Substitutions in a nanobody against a Mur ligase C-terminal domain-containing protein

The target is a Mur ligase C-terminal domain-containing protein from Bacteroidota: MTHNADSTVYTDFAHAPSKVMATLAAIKEQNSGKHIIACLELHTYSSLSPNFLPQYKNTLNLADKAIVFYSKHASEIKRLETLKDHEIKSAFNRADLVVAKTKEDLETFFGFRLNNTIVVFMSSGNFDNLDIKKLSATIIN

The starting binder is a nanobody, numbered sequentially along its chain: QVQLQESGGGLVQAGGSLRLSCAASGSTEGGRWMTWYRQAPGKQREWVATMVNEDNIDYASSVEGRFTLSRDNAKNTVYLQMNSLKPEDTAVYYCNLFDKSGEYWGQGTQVTVSS

This is the structural model for those sequences.
């Protein structure tokens, strides 16, 4: 068979650590053999807090590539101190975690078609008004 | 299919420099996410650096300021310039590409830094 494998984009309201892990586990179980990219937005007061952030330890490990969207703008609006990339990576226990800081970063990361790939956007927010429908069309087409 | 070929490894004295290359064949768009990992004997594979694009490059703290990633899109090649090398940098260095067709690994290139 020479046909390209299908790719799928999921969007999910999961943002709490246990919900993130459960969502990825369910997606992996349903999509055996596909490459999984997880993209999680840190948007709530809890998830932007250094004291809470370690609860995300290992929650993204089922994904083949992991991105955390962490907007400095969101921290400034909520008047929280800015987290450093290394703090985020350490909290998730994943050194190769990619930290995206703007929606333009995400547009660059997903600006091409993907084969045999599941992309999961997980957030209680909207990734600073990211046009996920447009990105999904690019990823799938 | 994409194939990755690392090169540029070798033996070098501490304080010296090497430039590793990771050339991707079969893709004219270049790799989207290029990552270097390294693995020393008896240790787990360690992340070194990731390039998503020229404006989004990240380094492990152990190499930041000494190693530099760059890309030549015409040659579909990513370079890891390694300066001020230390014996602790001794490892097999692997490049990893994630692009539209999937995830690929090179075979690795040995870097040995003698004191």
């Amino acid at each position: 068979m020479t046909h390209n494998a299908d790719s799928t984009v999921y969007t999910d309201f999961a943002h709490a650590p246990s919900k993130v892990m459960a969502t990825l586990a369910a997606i992996k179980e349903q999509n055996s053999g596909k490459h999984i990219i997880a993209c999680l937005e840190l948007h709530t007061y809890s998830s932007l807090s250094p004291n809470f952030l370690p609860q995300y330890k290992n929650t993204l490990n089922l994904a083949d590539k992991a991105i955390v969207f962490y907007s400095k703008h969101a921290s400034e609006i909520k008047r929280l101190e800015t987290l450093k990339d290394h703090e985020i990576k350490s909290a998730f226990n994943r050194a190769d975690l990619v930290v995206a800081k703007t929606k333009e970063d995400l547009e660059t990361f997903f600006g091409f078609r993907l084969n045999n790939t599941i992309v999961v956007f997980m957030s209680s927010g909207n990734f600073d008004n990211l046009d996920i429908k447009k990105l999904s069309a690019t990823i799938i087409n | 299919q994409v194939q990755l070929q690392e090169s540029g490894g070798g033996l070098v004295q501490a304080g010296g420099s090497l430039r590793l290359s990771c050339a991707a064949s079969g893709s004219t768009e270049g790799g989207r996410w290029m990552t270097w990992y390294r693995q020393a004997p008896g240790k787990q594979r360690e992340w070194v650096a990731t390039m998503v694009n020229e404006d989004n490059i990240d380094y492990a703290s152990s190499v930041e300021g000494r190693f530099t990633l760059s890309r030549d899109n015409a040659k579909n090649t990513v370079y890891l310039q390694m300066n001020s090398l230390k014996p602790e940098d001794t490892a097999v260095y692997y490049c990893n590409l994630f692009d539209k067709s999937g995830e690929y690994w090179g075979q690795g290139t040995q870097v040995t830094v003698s004191s």

All structures and binding effects here are computed, and none has been checked by experiment.

Round 1. Problem: Does K100S make a better or a worse binder? Solution: A far better one, by prediction. In CDR3, K100 lies against target F112 and makes a backbone-to-backbone hydrogen bond with target N115. Serine keeps the bond and gives up the packing, which suggests that lysine's length or charge costs more than that contact earns. This design becomes the baseline.

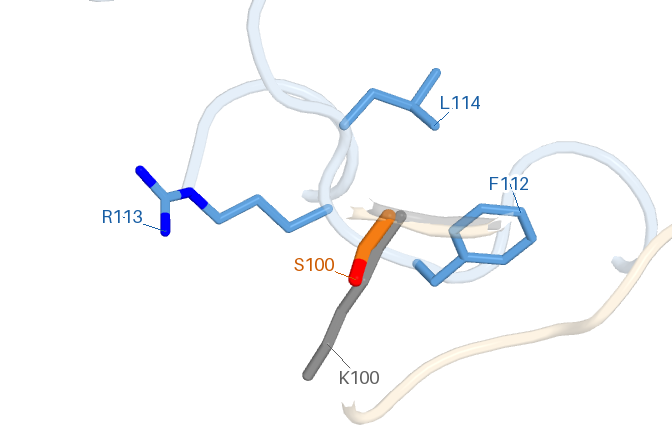
K100S beside target F112, R113 and L114, with the old side chain gray, the new one orange and target residues blue. Only one of the repeated predictions is pictured each time, with dashes for its possible hydrogen bonds; the text goes by what most predictions agree on, which may be fewer bonds.

Round 2. Problem: True or false: with N53S, the binder no longer binds as well as the baseline. Solution: False; predicted binding is about the same. Asparagine and serine both only graze target T108, so this CDR2 position probably contributes little with either small polar residue. The baseline stays.

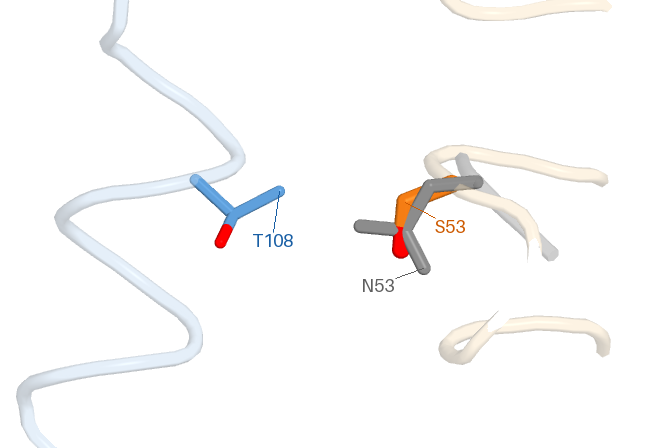
N53S beside target T108.

Round 3. Problem: Characterise the effect of N53S with F98E. Solution: Strongly unfavourable: modelled binding suffers badly. F98 in CDR3 nestles among target H35, I37, K65 and L114. Glutamate forms a salt bridge with target K65 and meets F109, but leaves the other three. The binder shifts, gaining some contacts while its framework residues Y37 and W47 lose their hold on the target's A95–D96 loop. Since N53S alone is neutral, losing the aromatic ring is the likely cause. Neither substitution is kept.

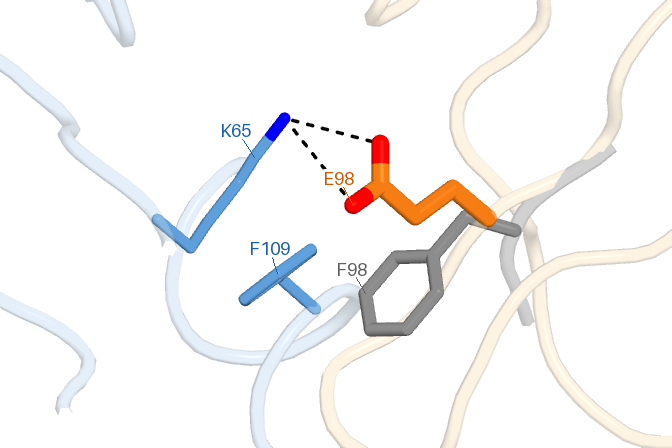
F98E with target K65 and F109, the old binder overlaid on the new pose.

Round 4. Problem: Do G31I, N96Q and F98T make a better or a worse binder? Solution: A far worse one, by prediction. The variant cannot be placed reliably on the target, so its contacts are unknown. Disturbing F98's packing or N96's hydrogen bond to target K65 could be responsible, but the three effects cannot be separated. All are dropped.

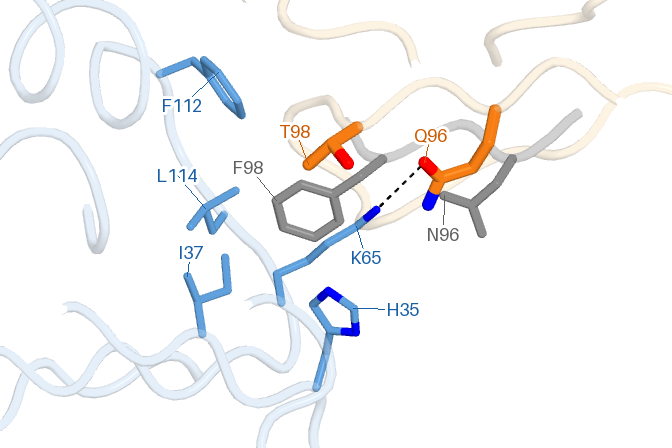
F98T and N96Q with target H35, I37, K65, F112 and L114.

Round 5. Problem: True or false: N53I with E103D weakens binding. Solution: False; the pair is expected to bind about as well. I53 rests against target T108. In CDR3, the shorter D103 preserves glutamate's salt bridge to target K65 and its contact with H35. Binder S100 loses its backbone bond to target N115, so small gains and losses may cancel. The baseline stands.

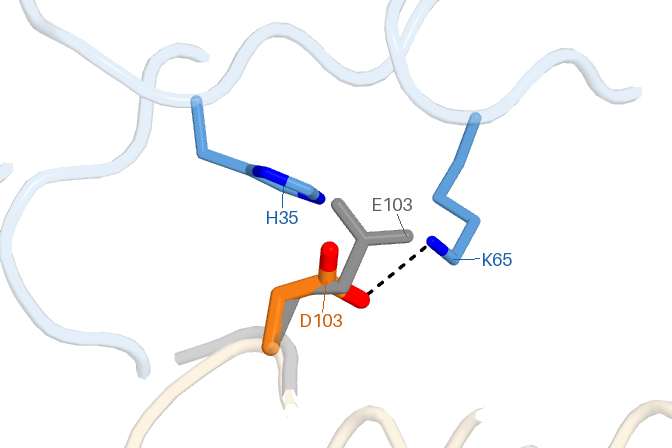
E103D with target H35 and K65.

Round 6. Problem: Characterise the effect of S100W. Solution: Strongly unfavourable: predicted binding falls sharply. The backbone bond to target N115 survives, so the contacts do not explain the loss. With lysine and tryptophan both far behind serine, the position appears to dislike bulk. S100 stays.

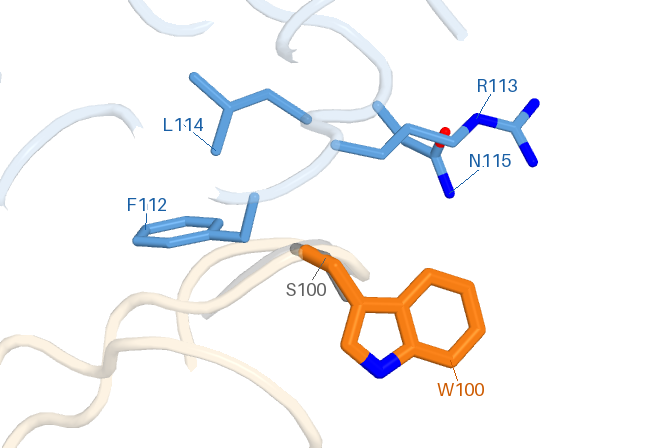
S100W with target F112, R113, L114 and N115.

Round 7. Problem: Is the binder better or worse with N53H? Solution: Neither; it stays comparable in the prediction. Histidine settles against target T108, which asparagine only brushes, but that extra contact seems to be worth little by itself. The baseline is unchanged.

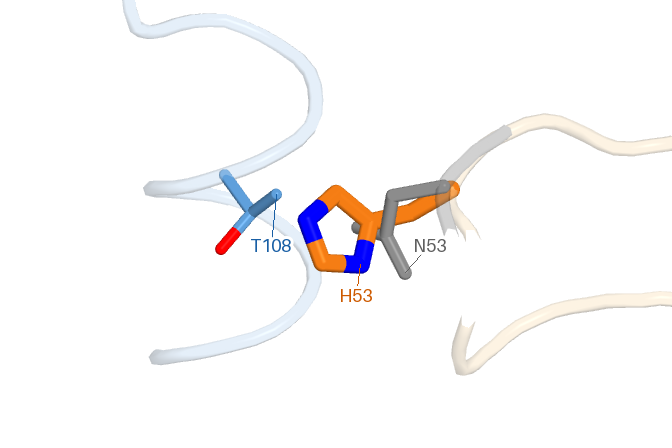
N53H beside target T108.

Round 8. Problem: True or false: with G31S, N56K and S100A, the binder falls behind the baseline. Solution: True, it is predicted to bind less well. In CDR2, N56 hydrogen-bonds to target D105 and lies against F109; lysine trades both for a bond to the target's V99 backbone. A100 retains the bond to target N115, and S31 makes no lasting contact. The trade at 56 may be costly, though it is not isolated here. None is kept.

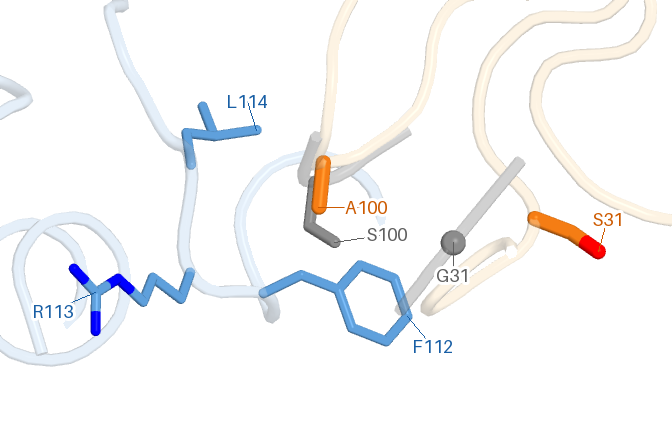
S100A and G31S with target F112, R113 and L114.

Round 9. Problem: Characterise the effect of G30S with E103D. Solution: Neutral: computed binding is essentially unaltered. Position 30 in CDR1 skims target F112 either way, and D103 again holds target H35 and K65. Either acidic side chain seems able to reach the lysine. The baseline remains.

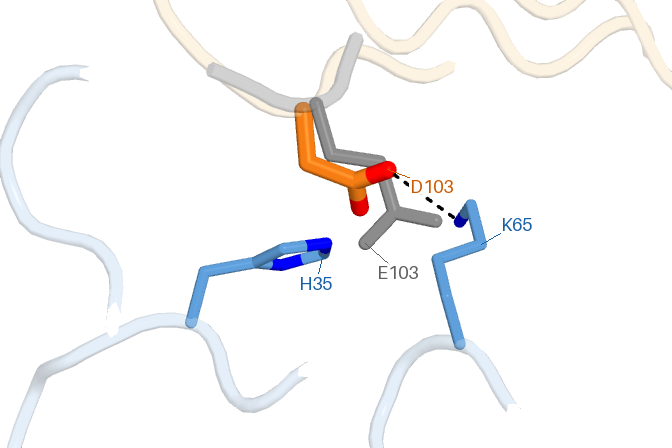
E103D beside target H35 and K65.

Round 10. Problem: Do G31A and D58N make a better or a worse binder? Solution: A far worse one, as modelled. D58 in CDR2 forms a salt bridge with target K89, despite sitting near the like-charged target D85. Neutral asparagine loses the bridge, and binder N96 also loses its bond to target K65. A31, like glycine, hardly meets target F112. The missing charge is a plausible but unisolated cause. Both are discarded.

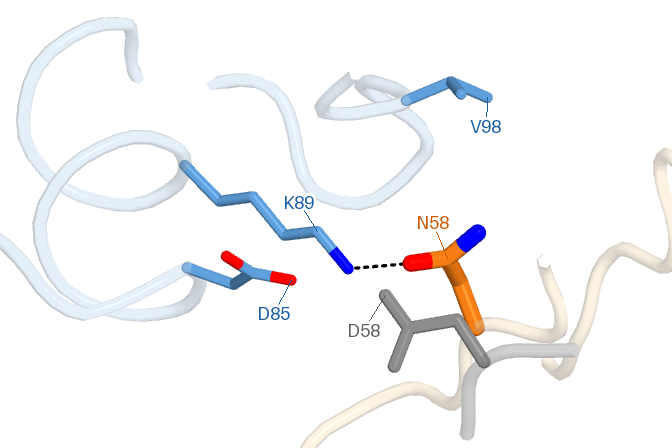
D58N with target D85, K89 and V98.

Round 11. Problem: True or false: G31R, N53H and N56Y together weaken binding. Solution: False; the binder is now predicted to bind better. Y56 gives up asparagine's bond to target D105, but covers target V98, V99 and F109 and hydrogen-bonds to the V99 backbone. H53 leans on target T108 and F109, and R31 reaches target T108 and F112. Broader coverage of this largely hydrophobic surface probably helps. All three enter the baseline.

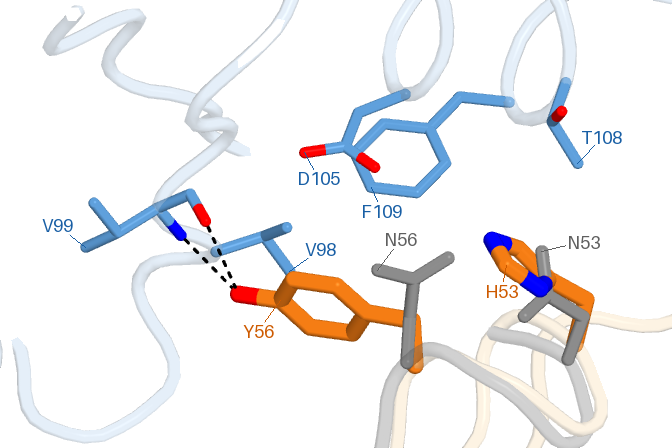
N56Y and N53H with target V98, V99, D105, T108 and F109.

Round 12. Problem: Characterise the effect of V52L with E103D. Solution: Favourable: predicted binding improves. In CDR2, the longer L52 keeps target F109 and adds V98, while D103 retains the salt bridge to target K65. Binder W33 leaves target V98, gaining contact with F112 and a hydrogen bond to the F109 backbone. A snugger hydrophobic fit is plausible, since earlier pairs containing E103D are neutral, but neither substitution is tested alone. Both join the baseline.

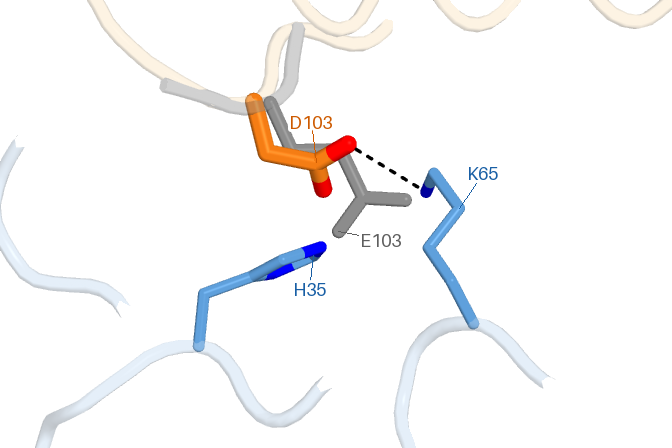
E103D next to target H35 and K65.

Round 13. Problem: Does Y56K make a better or a worse binder? Solution: A worse one, by prediction. Lysine gains a salt bridge to target D105 but surrenders tyrosine's packing and its bond to the target backbone. Binder W33 also loses its grip on target F109 and F112. Here the new charge pair apparently cannot repay those losses, and Y56 stays.

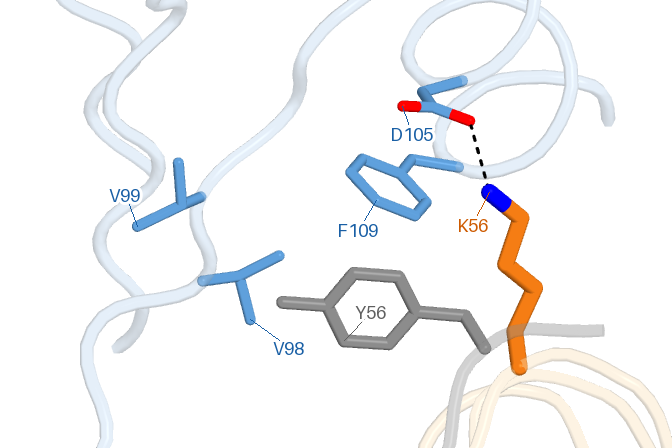
Y56K with target V98, V99, D105 and F109.

Round 14. Problem: True or false: with R31A, D55G and D58L, the binder no longer matches the baseline. Solution: True, it is expected to bind far less well. Leucine cannot replace the salt bridge to target K89 and finds no stable partner. A31 gains contact with target F112, binder W33 loses it, and position 55 stays clear of the target. This echoes round 10, although D58 again changes in company. None is retained.

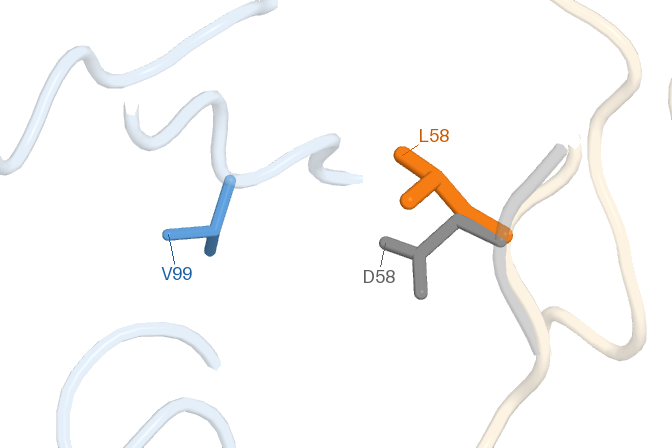
D58L with target V99, the old binder overlaid on the new pose.

Round 15. Problem: Characterise the effect of R31A, H53I and Y56K. Solution: Neutral: modelled binding is about the same. K56 again exchanges tyrosine's contacts for a salt bridge to target D105. However, I53 now lies against target T108 and F112, and binder E54 reaches T108, which may offset the loss seen in round 13. Position 31 has no lasting contact before or after. The baseline holds.

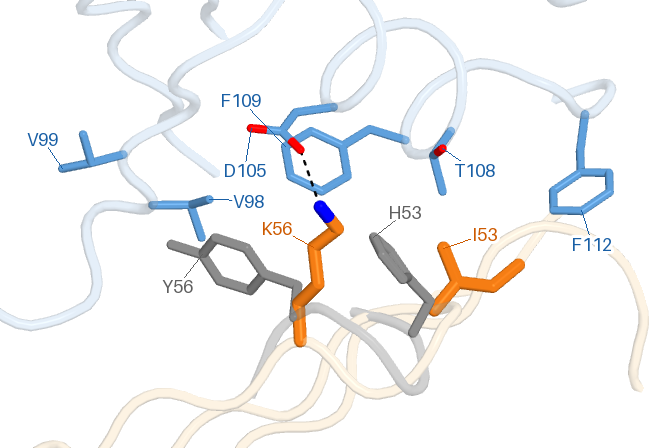
Y56K and H53I with target V98, V99, D105, T108, F109 and F112.

Round 16. Problem: Is the binder better or worse with R32N and Y56K? Solution: Far worse, by prediction. K56 merely grazes target V99, with no salt bridge, and binder H53 loses target F109. Position 32 in CDR1 has no stable target contact in either form, so the contacts leave its role unexplained. Neither is kept.

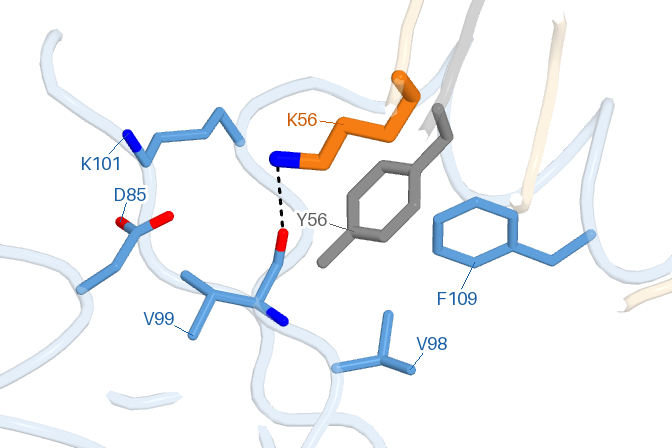
Y56K with target D85, V98, V99, K101 and F109.

The best design comes from round 12. It carries G31R, V52L, N53H, N56Y, K100S and E103D, and is predicted to bind far better than the start, with a confidently modelled interface.

Its sequence is: QVQLQESGGGLVQAGGSLRLSCAASGSTEGRRWMTWYRQAPGKQREWVATMLHEDYIDYASSVEGRFTLSRDNAKNTVYLQMNSLKPEDTAVYYCNLFDSSGDYWGQGTQVTVSS

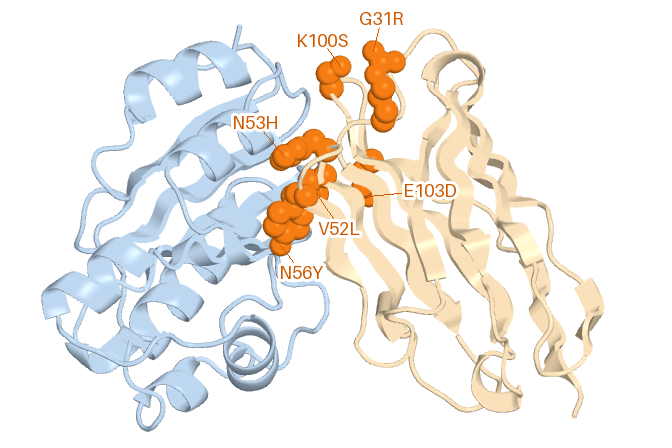
The final complex, with the target pale blue, the binder pale orange and side chains that differ from the start as orange spheres.

Against this target, the predictions favour broad aromatic and hydrophobic packing. Binder F98 covers target H35, I37, K65 and L114, while W33 spans target I37, K65, I67, F109 and F112. Leucine at binder position 52 and tyrosine at 56 extend the coverage around target V98 and F109. Binder Y37 and W47 hold the target's A95–D96 loop, although they, like W33, are never varied.

The predictions also favour specific polar partners: binder D58 for target K89, N96 and either acid at 103 for target K65, and a small serine at 100 beside target N115. Binder position 53 accepts several side chains. The changes to avoid are bulk at 100 and replacement of the ring at 98 or the charge at 58, since every such variant fares far worse in the models. Lysine at 56 is usually unfavourable too, and at best breaks even alongside other substitutions.